# Side-chain swaps at the interface between a minibinder and a DUF1566 protein

The starting design is a helical minibinder of 72 residues that has no well-defined position on its target, a DUF1566 domain-containing protein from the Burkholderia cepacia complex. All structures and effects on binding described here come from structure prediction, so they are plausible estimates rather than measurements.

Starting design: MSKKEEIEERMAEELEFFNEVISEKYRKLLRSEDGDDDEEEEEFREWLKEFRKQFRRDIKAAMEEFQELMEE

Target, possibly a single domain of the protein: MQIQLPTLADGEIYLGGFVDKNGDVTHTILLPGDNDRGTWQEQMDWAKSIGGDLPTRAELVIAYEQHRDLFEKAAYWSNTPDDDPDYAGWAWYQYFDIGGQNDYPQSYELRARAVRRLSI

In silico complex, binder last:
Amino acid sequence: MQIQLPTLADGEIYLGGFVDKNGDVTHTILLPGDNDRGTWQEQMDWAKSIGGDLPTRAELVIAYEQHRDLFEKAAYWSNTPDDDPDYAGWAWYQYFDIGGQNDYPQSYELRARAVRRLSI
Amino acid sequence: MSKKEEIEERMAEELEFFNEVISEKYRKLLRSEDGDDDEEEEEFREWLKEFRKQFRRDIKAAMEEFQELMEE
Repeated sequence: MQIQLPTLADGEIYLGGFVDKNGDVTHTILLPGDNDRGTWQEQMDWAKSIGGDLPTRAELVIAYEQHRDLFEKAAYWSNTPDDDPDYAGWAWYQYFDIGGQNDYPQSYELRARAVRRLSI
Repeated sequence: MSKKEEIEERMAEELEFFNEVISEKYRKLLRSEDGDDDEEEEEFREWLKEFRKQFRRDIKAAMEEFQELMEE
């Protein structure tokens, strides 16, 4: 059985497929564009404005492992706010050197790239 | 440069420093030839836990300072 990959527009990069517990596959595609400064909300809005979303933490791990040359060596916002009550108003980022993930206040600026998702 | 801009610049610098220190320490871990990788990995995890706590405290302190300036 061959997995069918989605058709990509110019400048789009396939990040991967995520299979849920029901066996449904969601394909994540990295969109062109790198927005070099923005608060978490500004970057969320920017990603939506170009037809996408900020990546999840899992999607950023894939981007780091397989496509880190497409990112600056800097922190990039995820779409995931911190759910710790002591850190309300923080969100997670991925660092793109040899990186891990951590959180940072949503009111300060980091970079972002956007993804789109397609269920087949 | 205003005090607000100075605090923001310091926070950005702390973020870069924090991530660079982690990256460098992780690179050293990956280059290790020691056959006792589990012990070195556990030491790294414990160090990272404490380093992350310190980073979060420092950032919260800077946020509180920034918030105080916004109340003027």

Each variant is made from, and compared with, the parent sequence, meaning the best design up to that point. Its swaps are carried forward only if it improves on that parent.

## Mid-helix positions of the binder

The first variant carries R52L in helix 2, and predicted binding is reduced. Leucine removes a positive charge and the ability to donate side-chain hydrogen bonds, but neither design is placed reliably enough to identify a lost partner.

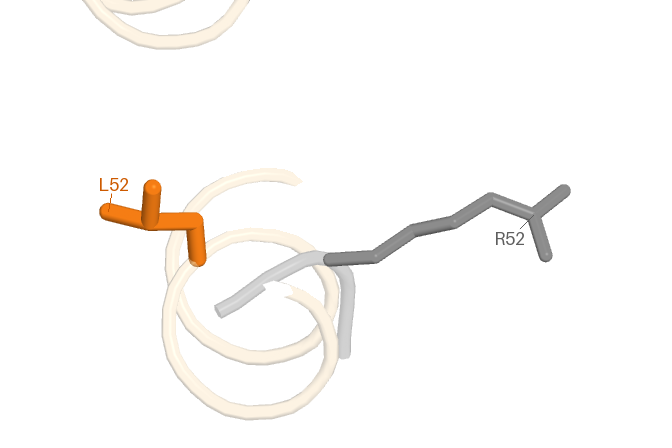
R52L, with the old binder laid onto the new pose, the old side chain gray and the new one orange; target residues, blue in close-ups, are too distant to appear here. These views use one predicted model apiece and draw its polar contacts as dashes; the text counts only contacts that most of the models share.

Swapping F18L and Y26V together in helix 1 is expected to reduce affinity. Both replace an aromatic ring with a smaller aliphatic group. The binder's position remains uncertain, and the two effects cannot be separated.

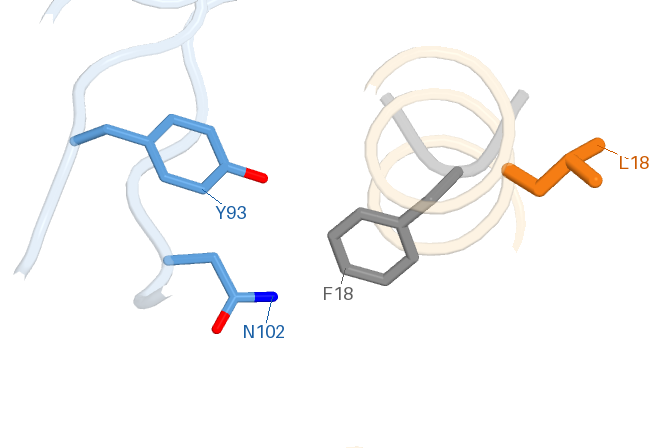
F18L, shown with target residues Y93 and N102.

With F18Y alone, predicted binding is essentially unchanged, and the parent sequence stays. Tyrosine keeps the ring and adds a hydroxyl, which does nothing to settle the binder on the target.

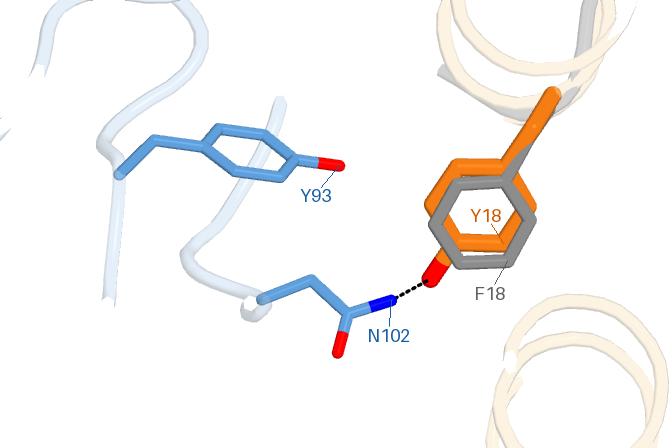
F18Y and the target's Y93 and N102.

At the same position, F18E is predicted to destabilize the complex. There are still no dependable contacts to examine, although the contrast with tyrosine suggests that a ring suits this site better than a carboxylate.

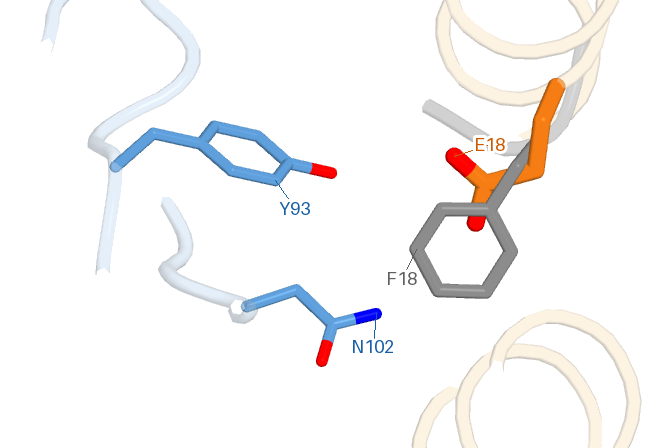
F18E, drawn with Y93 and N102 of the target.

The next variant combines E16S, F18H and Y26F in helix 1, and predicted binding is reduced. It loses a negative charge at 16, takes a smaller, more polar ring at 18 and drops a hydroxyl at 26. Without a defined binding mode, the cause stays open.

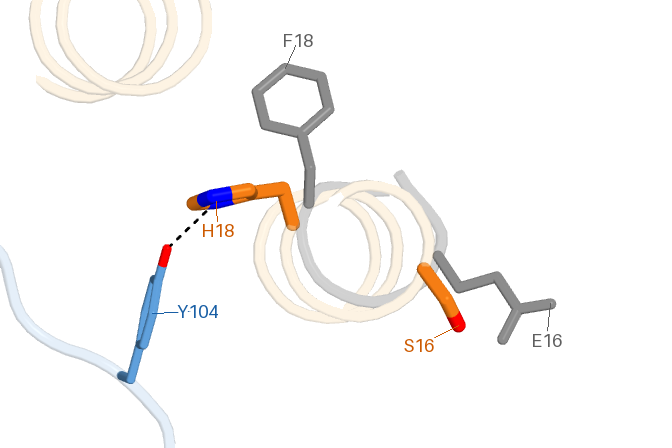
F18H and E16S with target Y104, the old binder laid onto the new pose.

Pairing N19V in helix 1 with R52Y in helix 2 is also expected to reduce affinity. An amide and a charged group give way to more hydrophobic side chains, but the binder still finds no consistent place, so contacts offer no explanation.

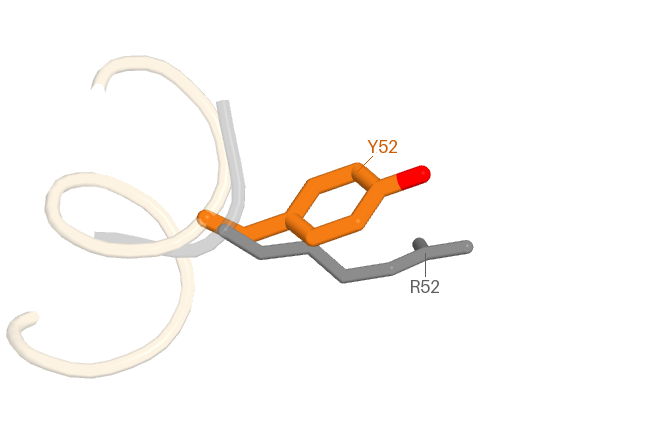
R52Y, with the old binder laid onto the new pose and no target residue near enough to draw.

F55H, in helix 2, improves predicted binding and gives a new parent sequence. For the first time the binder adopts a well-defined position on the target. H55 itself only grazes target Y104, too little to explain the gain. The smaller, more polar ring may let this face of the binder settle against the target, but that is an inference.

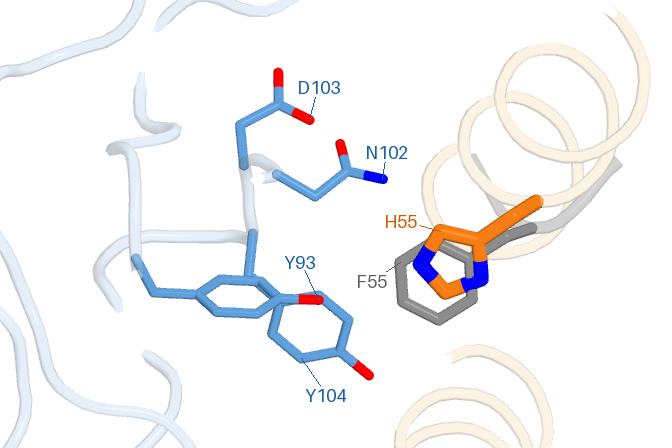
F55H, shown with target residues Y93, N102, D103 and Y104.

## Helix 1 and the arginines of helix 2

Together, E8Y and I22V in helix 1 are predicted to stabilize the complex, and both are carried forward. E8 has no lasting partner, whereas Y8 lies against target Y108 and hydrogen-bonds to the backbone of target E109. Binder M11 also comes to rest on Y108. Farther along the helix, V22 gives up a faint contact with target I98, and binder Y26 loses its contact there too. Tyrosine plausibly suits the Y108 loop because it offers both a broad ring and a hydrogen-bonding group, though its contribution is not isolated from that of I22V.

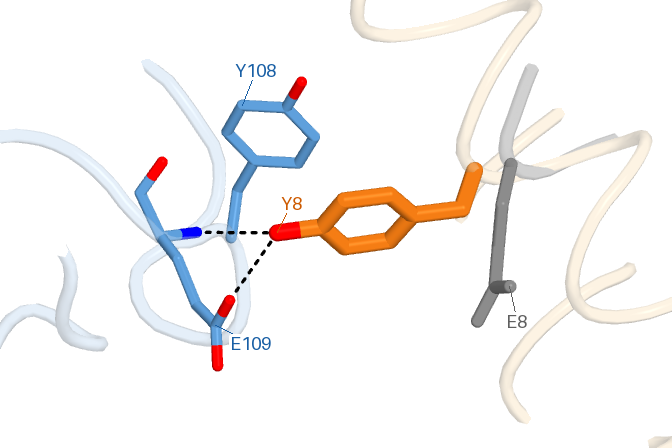
E8Y with the target's Y108 and E109.

The combination of L15F, F18M and R52A is expected to reduce affinity sharply. In the parent sequence, binder L15 sits against target Y93 and Y104, and binder F18 against target N102. Binder R52 lies along N102, hydrogen-bonds to it and forms a salt bridge with target D103. The variant no longer has a reliable position at all. Both helices have their contacts with the target's strands altered at once, which may explain the size of the loss, but no single swap can be blamed.

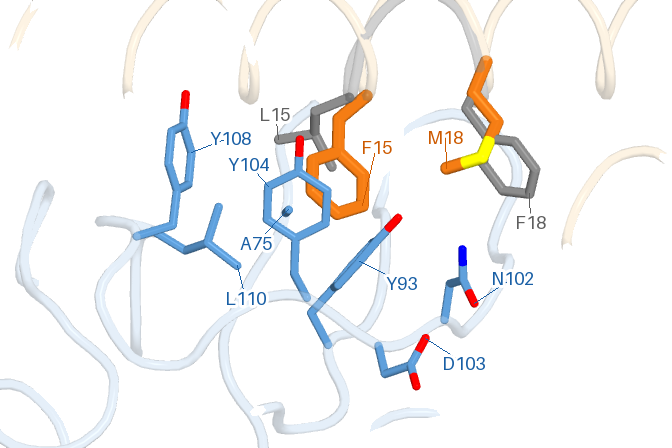
L15F and F18M, with the variant laid onto the earlier design's pose, among target residues including Y93, N102, Y104 and Y108.

When L15F is instead joined by R56Q and R57L in helix 2, predicted binding is reduced. F15 keeps leucine's partners and also reaches target A75, Y108 and L110, but binder Y8 loses its bond to the E109 backbone and M11 loses its contact with Y108. Q56 still rests on target Y87 and W90, yet a hydrogen bond to D103 is all that replaces arginine's salt bridges with target D82, D84 and D103. L57 forfeits only a glancing contact with Y87. Removing a positive charge from this acidic cluster is a likely cost, although the disturbance around Y108 may contribute.

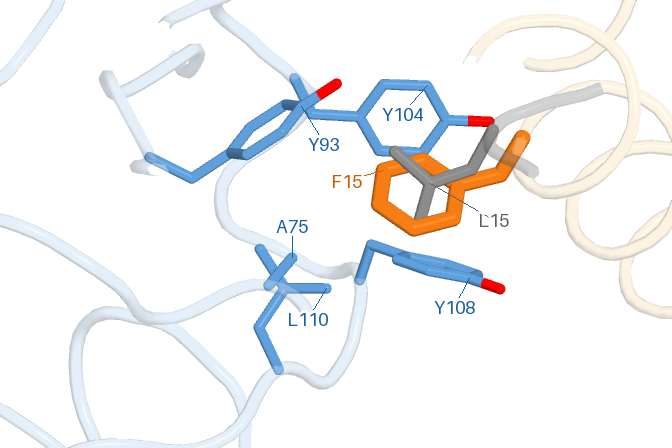
L15F, shown with target A75, Y93, Y104, Y108 and L110.

## The target loops around S107 and I98

M63D, late in helix 2, is expected to enhance affinity and enters the parent sequence. Aspartate preserves methionine's contact with target P105 and adds a hydrogen bond to target S107. Nearby, binder Q67 also bonds to S107, and binder K60 settles against target W90. A short hydrogen-bond acceptor appears to match this serine-bearing loop better than a long nonpolar chain does.

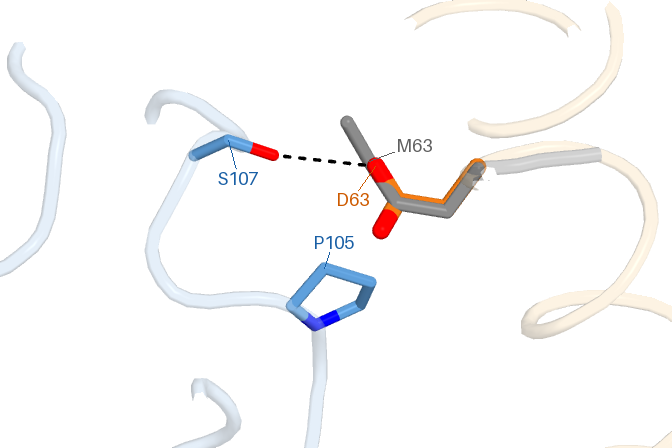
M63D with target residues P105 and S107.

A variant with Y8S and R52K is predicted to destabilize the complex. Serine only brushes target Y108 and loses tyrosine's hydrogen bonds to E109. Lysine retains the charge at 52 but merely skims target Q101 and N102, without the hydrogen bond to N102 or the salt bridge to D103. Charge alone therefore seems unable to reproduce the contacts of arginine's flat, branched end, although either swap could account for the outcome. Elsewhere, binder A12 loses its backbone bond to Y108, R56 loses its bridge to D84, D63 switches its hydrogen bond from S107 to Y108, and Y26 regains I98.

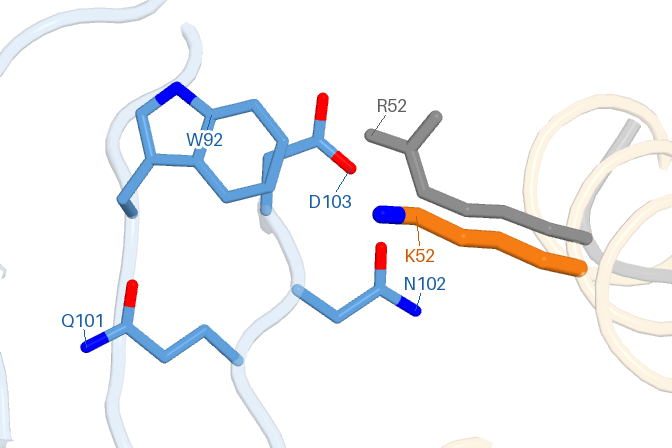
R52K, drawn with the target's W92, Q101, N102 and D103.

S23A in helix 1 leaves predicted binding about the same and is not kept. Serine and alanine both lie against target I98, so the hydroxyl appears dispensable beside this nonpolar side chain.

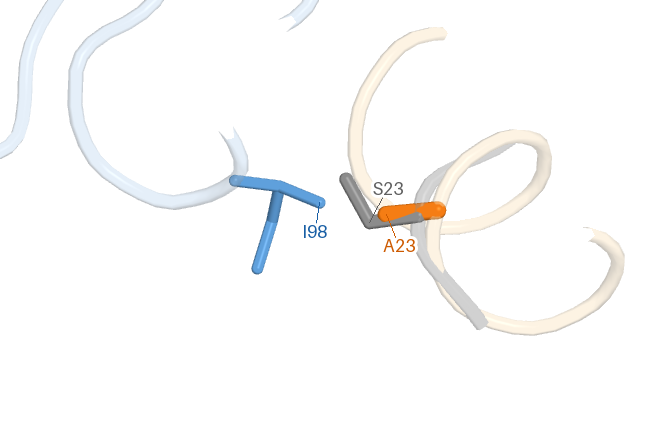
S23A and target I98.

Near the end of helix 2, Q67Y reduces predicted binding. Glutamine hydrogen-bonds to target S107, whereas tyrosine finds no stable partner. The flexible amide can presumably reach the serine in a way that the bulky, rigid ring cannot.

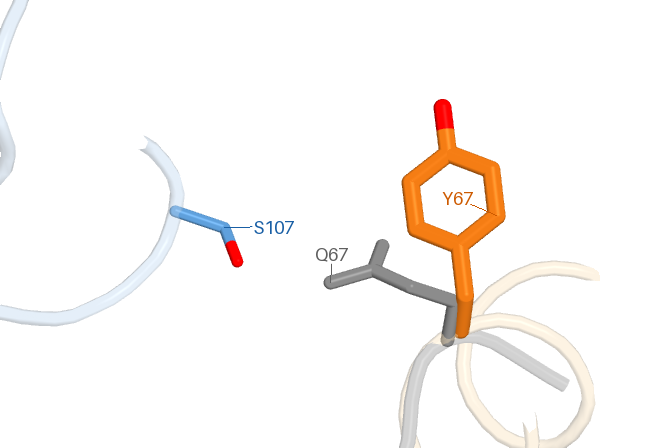
Q67Y and target S107.

## The target's aromatic surface and its rim

A12G in helix 1, with I59V and F66Y in helix 2, is predicted to stabilize the complex, and all three pass into the parent sequence. G12 makes the same backbone hydrogen bond to target Y108 as alanine. V59, like isoleucine, nestles against target W90, Y104 and P105, and neither residue at 66 engages the target. The only gain is a renewed contact between binder Y26 and target I98. Smaller side chains might let the helices seat more comfortably, but the contacts do not clearly explain the result.

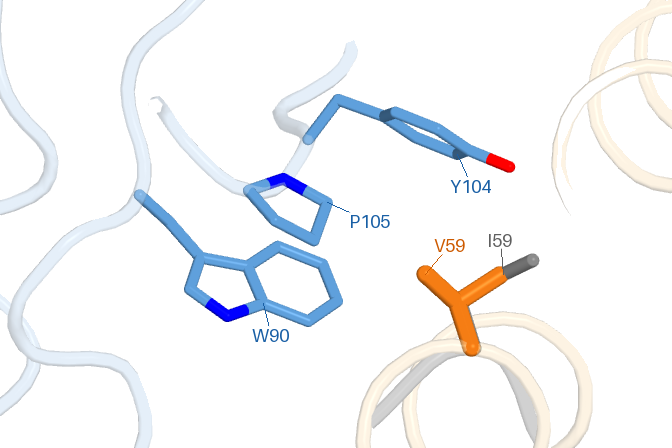
I59V, shown with target W90, Y104 and P105.

Predicted binding is effectively unchanged by K60R in helix 2, so lysine stays. Both residues hydrogen-bond to the backbone of target D86 and lie across target Y87 and W90. Either seems to provide what the site uses: a long chain for the rings and a donor at its tip.

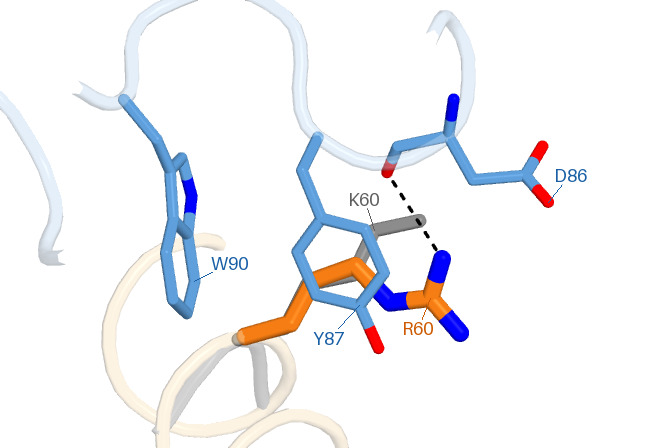
K60R with D86, Y87 and W90 of the target.

Combining L15F with D38G in helix 2 has no appreciable effect on expected affinity, and neither swap is retained. Position 38 has no regular contact with the target in either form. F15 again extends to target A75, Y108 and L110, and here adds a backbone hydrogen bond to Y104. Meanwhile, binder M11 and G12 lose their links to Y108, and R27 loses its contact with I98. The larger ring seems to trade contacts with its neighbours. This hints that the accompanying swaps mattered in the earlier L15F variants, although those had a different parent sequence.

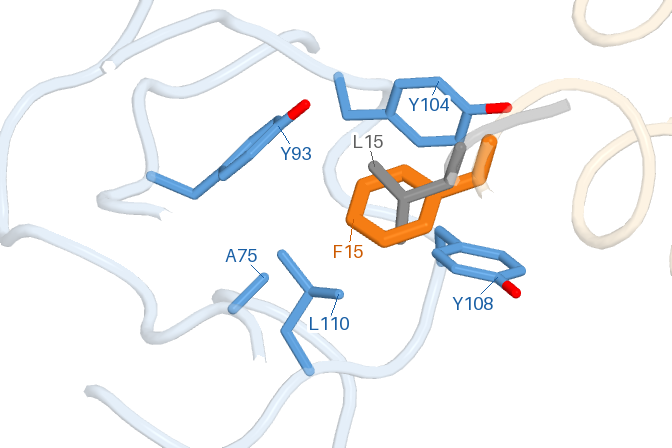
L15F among target residues A75, Y93, Y104, Y108 and L110.

Y8R and L15A, both in helix 1, are together expected to reduce affinity. Arginine makes only marginal contact with target Y108 and E109, losing tyrosine's hydrogen bonds and forming no salt bridge with the glutamate. Alanine still meets target Y104 but falls short of Y93. Both swaps leave less contact with the target's tyrosines, which probably underlies the loss, though their shares are unknown.

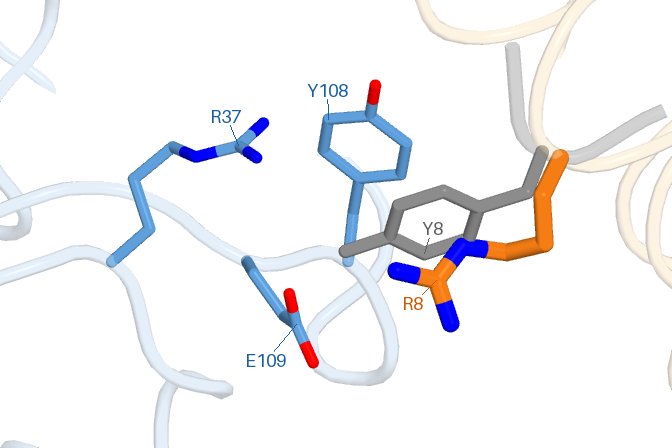
Y8R, drawn with target R37, Y108 and E109.

With R27Q in helix 1, predicted binding is roughly unchanged, and the parent sequence stands. Glutamine loses arginine's contact with target I98, and binder Y26 also comes away from that residue. These contacts therefore appear to contribute little.

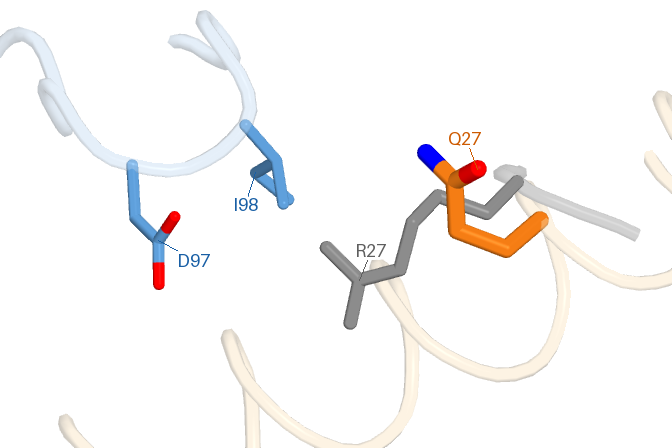
R27Q with target residues D97 and I98.

## The interface as a whole

The best design overall carries E8Y, A12G, I22V, F55H, I59V, M63D and F66Y. Its predicted binding is greatly improved over that of the starting design, and its interface is modelled with confidence.

Final design: MSKKEEIYERMGEELEFFNEVVSEKYRKLLRSEDGDDDEEEEEFREWLKEFRKQHRRDVKAADEEYQELMEE

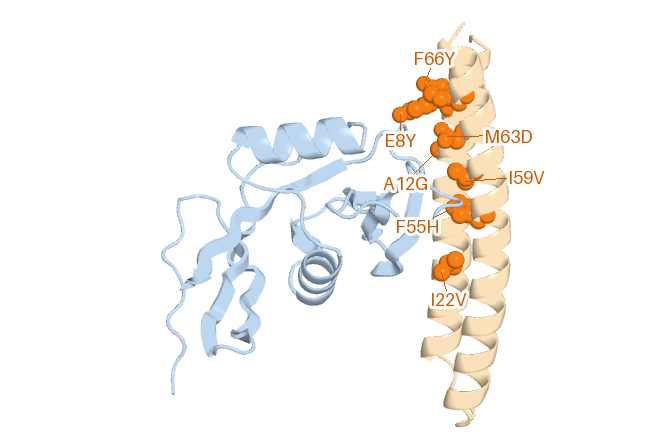
The final complex, with the target pale blue, the binder pale orange and the side chains that differ from the start as orange spheres.

The predictions favor a binder that covers the target's aromatic side chains while pairing with the polar groups around them. On helix 1, this means tyrosine at 8 for target Y108 and E109, supported by M11 against P105 and Y108. Position 15 suits a sizeable hydrophobic residue for target Y93 and Y104, and leucine appears sufficient. A ring at 18 lies against target N102, although tyrosine's equivalence to phenylalanine there is seen only before the binder has a defined position. Binder E16 and N19 hydrogen-bond to target Y95 and Y93, respectively, but neither is tested alone.

On helix 2, the predictions favor arginine at 52 for target N102 and D103, and at 56 for the acidic cluster of D82, D84 and D103. A branched hydrophobic residue at 59 meets target W90, Y104 and P105, and either lysine or arginine serves at 60. Single swaps give the clearest support to histidine at 55, despite its minimal contact, and to aspartate at 63 and glutamine at 67 as partners for target S107. Positions 23 and 27, facing target I98, appear tolerant.

The changes to avoid, on these predictions, are a carboxylate at 18, leucine at 52 and tyrosine at 67. With less certainty, because the evidence comes from combined swaps, they also argue against removing the ring at 8, shrinking the side chain at 15, or replacing the arginine at 52 or 56, even with another polar residue.